The surface that this binder covers, on an SRPBCC family protein from Actinomycetota, is a helical stretch and a neighbouring loop between strands. Alanines and a leucine give it a nonpolar middle, bordered by arginines.

The target sequence is: MSKLQREIEIEASPDRVYDVLADPSCLGDWVTIQEELEEAPEGDLEPGARLRQRMKVAGRRFHLSWTVIEAKRPERIVWEGRGPMGSKAKATYQLSADGGGTRFSYCNEYGLPGGPAGRLASRAILAASGREADRTLKRLKRLVEARSG

The starting design, a helical minibinder of 92 residues, is: NNLTEEESRRLLREAIEETEDILAEFREQAAQVETADELEEVAENAVSRLETVLRQFGALVDNDDLYDQAERRVTDAIFTIAREFREWVESQ

A model of the two together, with the target as the first chain:
Amino acid sequence: MSKLQREIEIEASPDRVYDVLADPSCLGDWVTIQEELEEAPEGDLEPGARLRQRMKVAGRRFHLSWTVIEAKRPERIVWEGRGPMGSKAKATYQLSADGGGTRFSYCNEYGLPGGPAGRLASRAILAASGREADRTLKRLKRLVEARSG
Amino acid sequence: NNLTEEESRRLLREAIEETEDILAEFREQAAQVETADELEEVAENAVSRLETVLRQFGALVDNDDLYDQAERRVTDAIFTIAREFREWVESQ
């Protein structure tokens, strides 16, 4: 499993950050690689809720299907996902209060089957992920903080 | 970074050329290996060099469109290496 982890500070309460993270209609505003939100849950996120996206990374399009595994407002959302070539994914959003703001931990994990070939292919995904994650988190921070001001 | 647009495009061309050179060198080395363990070592080295190309380009060039172009070429090369590794193993 390849793992990407970042931590940022957002100058907004955990509840305000959680509201944006848990609202699928906001995904296009902060997730830089989402091209289309194809299916999304209605209402509050609960375990079992499903989401499907078409993504574009480095000129390649692919679909991700996600299921909510955990949703504990305002602290935590966990998604499990499936992608192309039998890939598995896990996205963990962890929030904690920090001096009137929020410490946000963003962790994505990816696994491809196929032994050494899968491990080599996973490095392409990792190579495409780091800067996109930084861009995505910068957008999230700006989006949440602009709404809080 | 204070690069002109022309300097940034030159760096992109150089990154693309290096990416193509690394892939070509991988193929030459792959033709010489006898085992999957040897091929895996060759492939891992080529992928590490490709990761470095993209990292170095991104450290110098702060233009999203140009970065996305370099990223596409590097990731395509890594996927190609992975596919050719699989094909080699399956042919044994």

The binder's second helix lies against the target from Pro116 to Arg123, while its third spans Pro116 to Arg135 and reaches Arg60. All structures and binding effects here are computed predictions, not experimental findings. Each round mutates the baseline, the best design so far. Mutated residues are always the binder's, and their contact partners the target's.

The first round changes glutamate 44 to tyrosine, valine 47 to asparagine and tyrosine 67 to tryptophan. Glu44 grazes Leu120 and Arg123, Val47 rests on Arg123, and Tyr67 lies against Arg131. With these installed, the binder is predicted to be far inferior. No reliable bound arrangement emerges, so contacts cannot explain the loss.

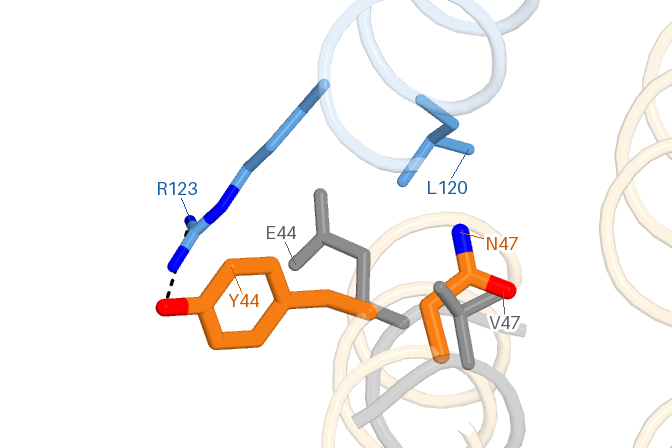
Glutamate 44 to tyrosine and valine 47 to asparagine near Leu120 and Arg123, with old side chains gray, new ones orange and target residues blue. Here and below, any dashes link polar atoms that lie close in one sampled model; some don't hold up in repeat predictions, and the text doesn't count them.

Round two changes glutamate 25 to glutamine, glutamate 71 to alanine and arginine 72 to glutamate. Only Glu71 has a steady partner, Ala128. The set is predicted to benefit binding and becomes the baseline. Ala71 and Glu72 brush Ala58, and the binder's Thr75 gains a hydrogen bond to Arg60. Trimming position 71 may let the third helix settle nearer the target loop.

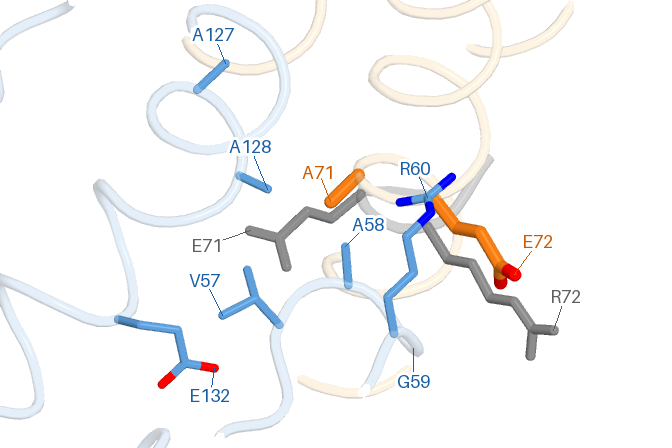
Glutamate 71 to alanine and arginine 72 to glutamate, near target Ala58, Arg60 and Ala128.

Round three changes glutamate 51 to arginine, on the second helix, where Glu51 forms a salt bridge with Arg123. In modelled binding, this is a step backward. Arg51 touches Ala127 but probably repels Arg123, which loses its hydrogen bond to the binder's Ser48 while pairing with the binder's Glu44.

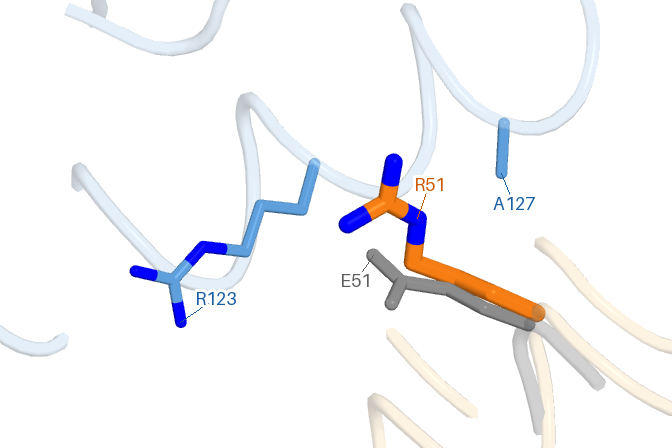
Glutamate 51 to arginine, near target Arg123 and Ala127.

Round four changes glutamate 40 to tyrosine, glutamine 56 to asparagine and threonine 75 to alanine. Glu40 touches Pro116 and pairs with Arg119, Gln56 has no steady partner, and Thr75 meets Arg60 and Ala124. The predicted outcome is essentially no change, and the baseline stays. Tyr40 covers Pro116 and Leu120, and the binder's Glu44 pairs with Arg123, perhaps offsetting the lost bonds to Arg119 and Arg60.

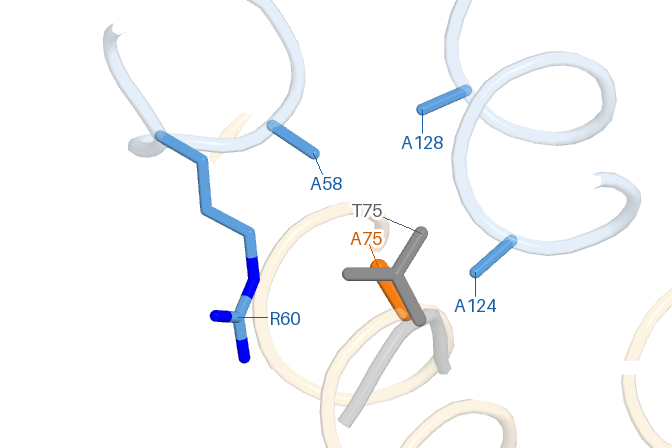
Threonine 75 to alanine, near target Arg60 and Ala124.

Round five combines glutamate 40 to glutamine and threonine 75 to serine with phenylalanine 85 to threonine, replacing a ring that covers Pro116, Ala117 and Leu120. Computed binding is worse than the baseline's. Gln40 lacks the salt bridge, Ser75 bonds to the Ala124 backbone, and Thr85 only skims Leu120, which also parts from the binder's Ala43. Lost nonpolar cover is a plausible cause.

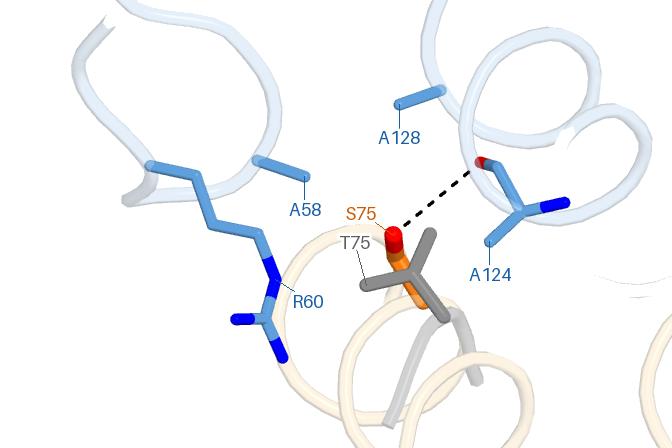
Threonine 75 to serine, near target Arg60 and Ala124.

Round six changes aspartate 64 to glutamine, early in the third helix, where Asp64 forms salt bridges with Arg131 and Arg135. With glutamine installed, the binder is predicted to be superior and becomes the baseline. Gln64 hydrogen bonds to Arg131 and Glu132. An amide both donates and accepts hydrogen bonds, which may suit this patch of mixed charge.

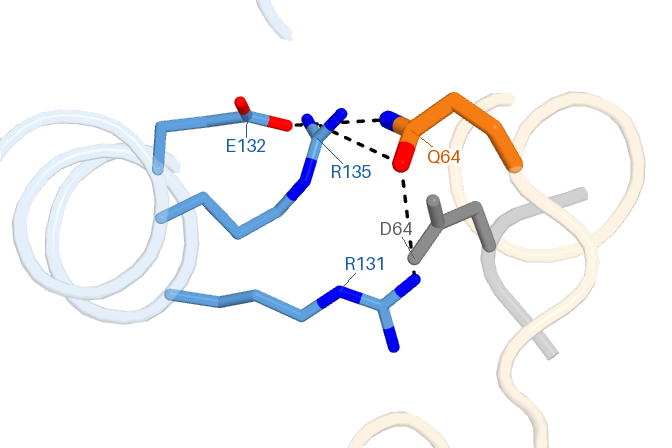
Aspartate 64 to glutamine, near target Arg131, Glu132 and Arg135.

Round seven changes glutamate 44 to aspartate, aspartate 68 to glutamine and glutamate 72 to arginine. Glu44 grazes Leu120 and Arg123, Asp68 sits near the like-charged Glu132, and the Glu72 backbone bonds to Arg60. The combination is expected to benefit binding and is carried forward. Asp44 pairs with Arg123, and Gln68 hydrogen bonds to Glu132 and the Ala58 backbone. Arg72 lies against Ala58 and Arg60, despite the latter's charge, and bonds to the Gly59 backbone. Relieved repulsion at Glu132 and a closer grip on the loop may both contribute.

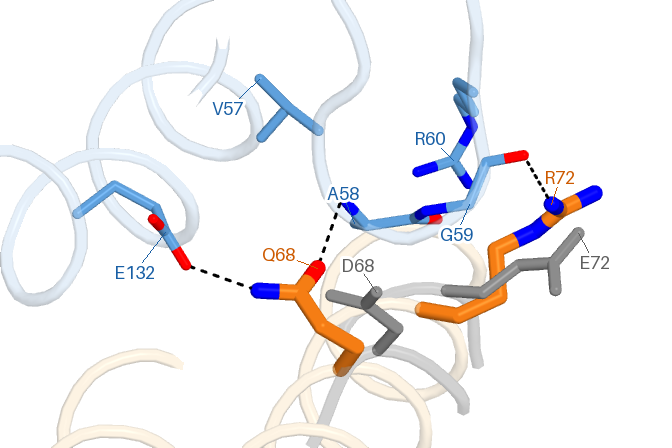
Glutamate 72 to arginine and aspartate 68 to glutamine, near target Ala58, Gly59, Arg60 and Glu132.

Round eight changes alanine 43 to phenylalanine, asparagine 63 to phenylalanine and aspartate 76 to glutamate. Ala43 rests on Leu120, Asn63 brushes Arg131, and Asp76 pairs with Arg60. In predicted binding, this is a long step backward. The complex cannot be modelled with confidence, though a ring at position 43 might crowd Leu120.

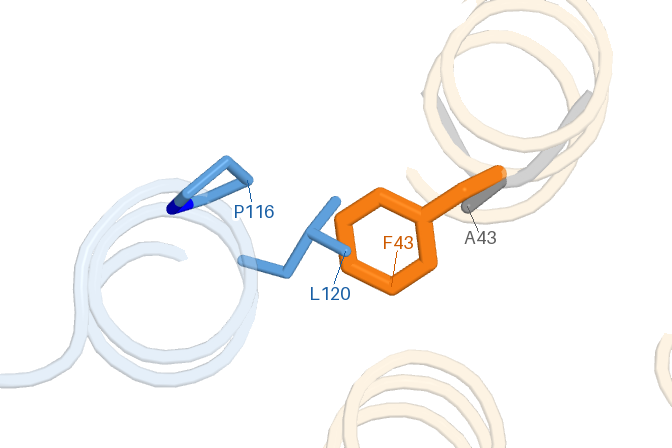
Alanine 43 to phenylalanine, with the variant laid onto the earlier pose, near target Pro116 and Leu120.

Round nine changes tyrosine 67 to leucine, where the third helix meets Arg131. The computed outcome is a loss. Leu67 still touches Arg131, but that arginine loses its hydrogen bonds to the binder's Val61 and Asp62 backbone and to Gln64, which turns to Arg135. The ring probably holds Arg131 in place for these bonds.

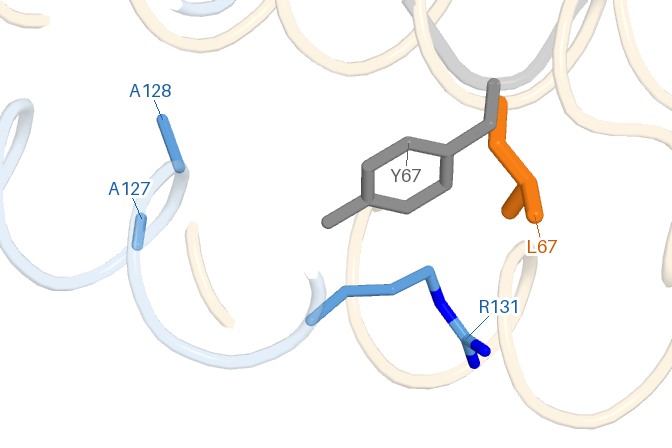
Tyrosine 67 to leucine, near target Ala127, Ala128 and Arg131.

Round ten changes glutamine 64 to aspartate, glutamine 68 to aspartate and aspartate 76 to asparagine. Both glutamines bond to Glu132, and Asp76 pairs with Arg60. Predicted binding is worse than the baseline's. Asp64 regains its salt bridges, but Asp68 faces Glu132 again and Asn76 keeps only a hydrogen bond to Arg60. Added salt bridges apparently fail to repay these costs.

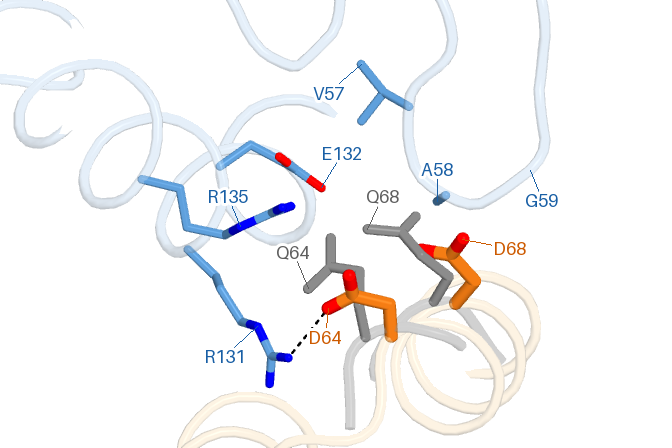
Glutamines 64 and 68 to aspartate, near target Ala58, Arg131, Glu132 and Arg135.

Round eleven changes alanine 82 to isoleucine, where the third helix sits on Leu120 and Ala121. With this alone installed, the binder is expected to be far inferior. Ile82 also reaches Ala117, but the binder's Ala43 and Phe85 lose Leu120, and its Thr75 loses Ala124. The branched side chain seems to wedge the surfaces apart.

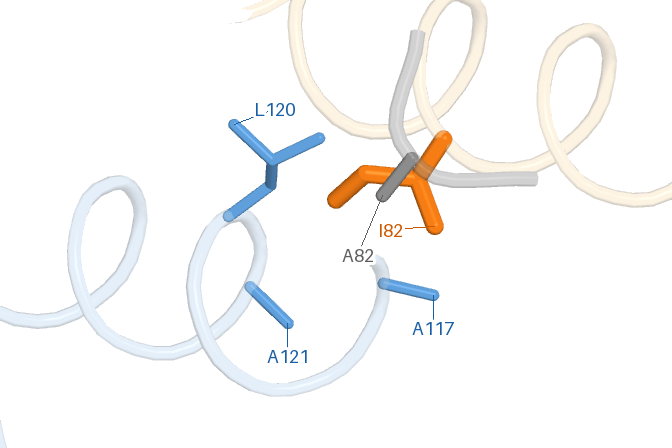
Alanine 82 to isoleucine, near target Ala117, Leu120 and Ala121.

Round twelve changes glutamate 40 to aspartate, serine 48 to alanine and tyrosine 67 to leucine. Glu40 meets Pro116 and Arg119, Ser48 bonds to Arg123, and Tyr67 supports Arg131. The set is predicted to be strongly detrimental. Asp40 keeps Arg119 but leaves Pro116, Ala48 lacks the bonding hydroxyl, and the Arg131 bonds break as before. Leucine alone costs less, suggesting that the other mutations add harm.

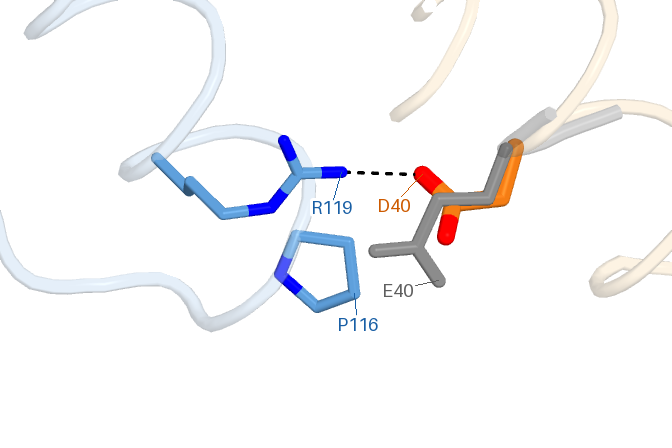
Glutamate 40 to aspartate, near target Pro116 and Arg119.

Round thirteen changes glutamate 40 to tyrosine, aspartate 44 to glutamate and phenylalanine 85 to tyrosine. The acids pair with Arg119 and Arg123 respectively, and Phe85 covers Pro116, Ala117 and Leu120. In modelled binding, this is neither gain nor loss, and the baseline stays. Glu44 and Tyr85 preserve the old contacts, while Tyr40 exchanges Arg119 for Leu120, apparently an even trade.

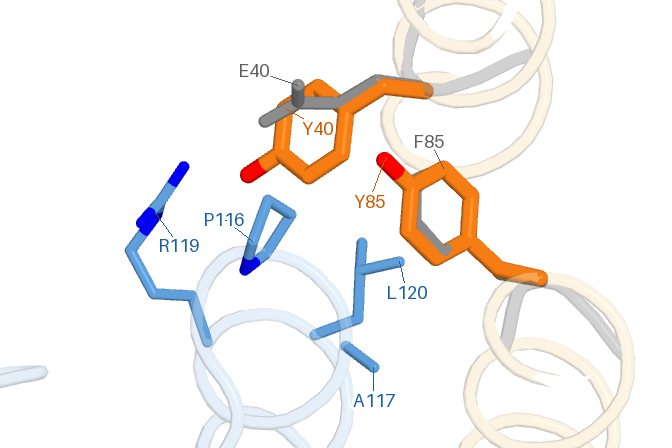
Phenylalanine 85 and glutamate 40 to tyrosine, near target Pro116, Ala117, Arg119 and Leu120.

Round fourteen changes only glutamate 40 to methionine, at the contact with Pro116 and Arg119. The predicted outcome is about the same, so Glu40 remains. Met40 lies against Pro116 and Leu120, suggesting that nonpolar contact can replace this salt bridge.

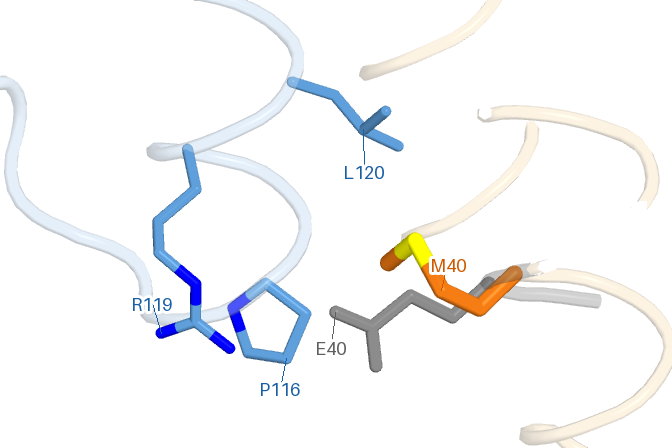
Glutamate 40 to methionine, near target Pro116, Arg119 and Leu120.

Round fifteen changes glutamate 51 to tyrosine, alanine 71 to tryptophan and arginine 72 to isoleucine. Glu51 pairs with Arg123, Ala71 grazes Ala58, and Arg72 grips the target loop. Computed binding is far worse than the baseline's. Tyr51 moves to Ala127 and Ala128, Trp71 and Ile72 reach Val57, and the whole binder shifts, losing several second-helix contacts. Added bulk may force the displacement.

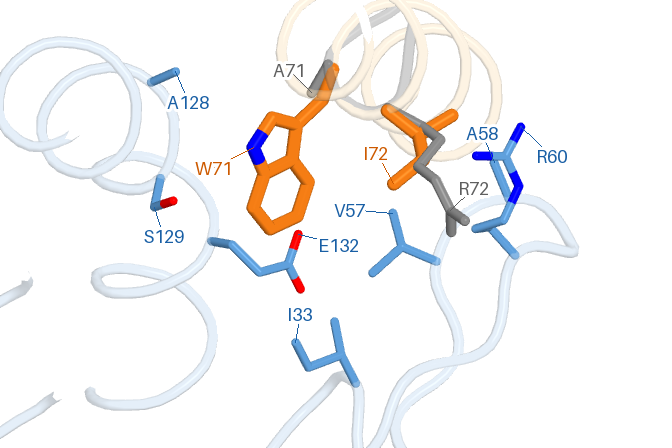
Arginine 72 to isoleucine and alanine 71 to tryptophan, with the old binder laid onto the new pose, near target Val57, Arg60, Ala128 and Glu132.

Round sixteen changes glutamine 68 to aspartate, alanine 71 to lysine and arginine 72 to glutamine, all at positions facing the target's Ala58. With these installed, the binder is predicted to be far inferior. Lys71 touches Ala128, but Asp68 and Gln72 find no steady partner, and the binder's Thr75 loses Arg60. Release of the loop probably accounts for much of the decline.

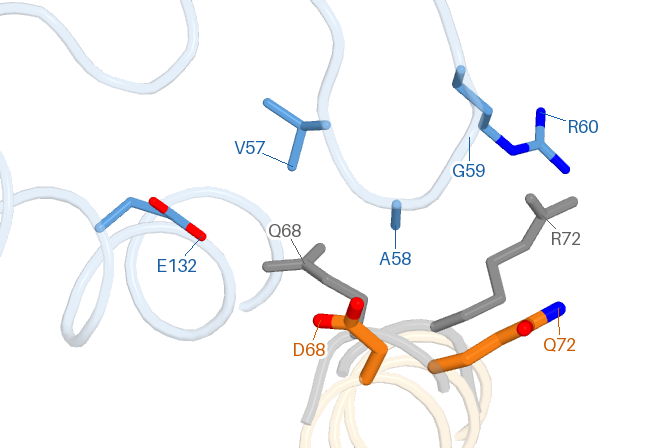
Arginine 72 to glutamine and glutamine 68 to aspartate, near target Ala58, Gly59, Arg60 and Glu132.

Round seventeen changes valine 47 to tryptophan, where the second helix rests on Arg123. The mutation is expected to be strongly detrimental. Trp47 touches Leu120 and Arg123, but the binder's Ser48 and Glu51 lose Arg123, and its Ala82 loses Leu120. The large ring likely pushes the arginine away from its polar partners.

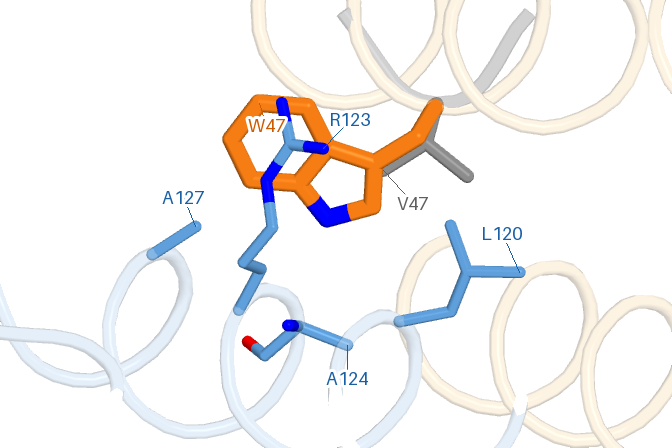
Valine 47 to tryptophan, near target Leu120 and Arg123.

The best design is that of round seven, predicted to bind far better than the start, with a confidently modelled interface. It carries Gln25, Asp44, Gln64, Gln68 and Ala71, with position 72 back at arginine.

Its sequence is: NNLTEEESRRLLREAIEETEDILAQFREQAAQVETADELEEVADNAVSRLETVLRQFGALVDNQDLYQQAARRVTDAIFTIAREFREWVESQ

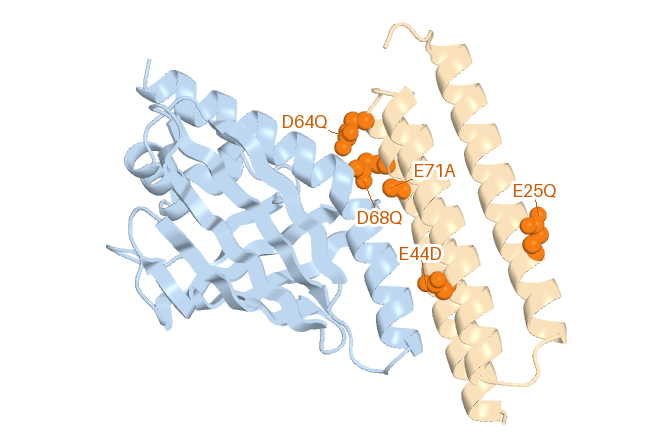
The final complex, with the target pale blue, the binder pale orange and side chains that differ from the start as orange spheres.

The predictions favor a binder that fits closely over the target's nonpolar middle: alanine at binder position 82 and probably 43, Ile78 and Phe79 over the target's alanines, and an aromatic ring at 85. Binder position 40 is permissive, accepting glutamate, methionine or tyrosine.

At the borders, they favor the binder's Val47, Ser48, Glu51 and an acid at 44 around target Arg123, Tyr67 against target Arg131, and Asp76 opposite target Arg60. Near target Glu132 they prefer glutamine to aspartate at binder position 64 and, on evidence from combined mutations, at 68, with Ala71 and Arg72 alongside at the target loop. They disfavor bulk at binder positions 47 and 82, and possibly 43 and 71, as well as arginine at 51 and leucine at 67.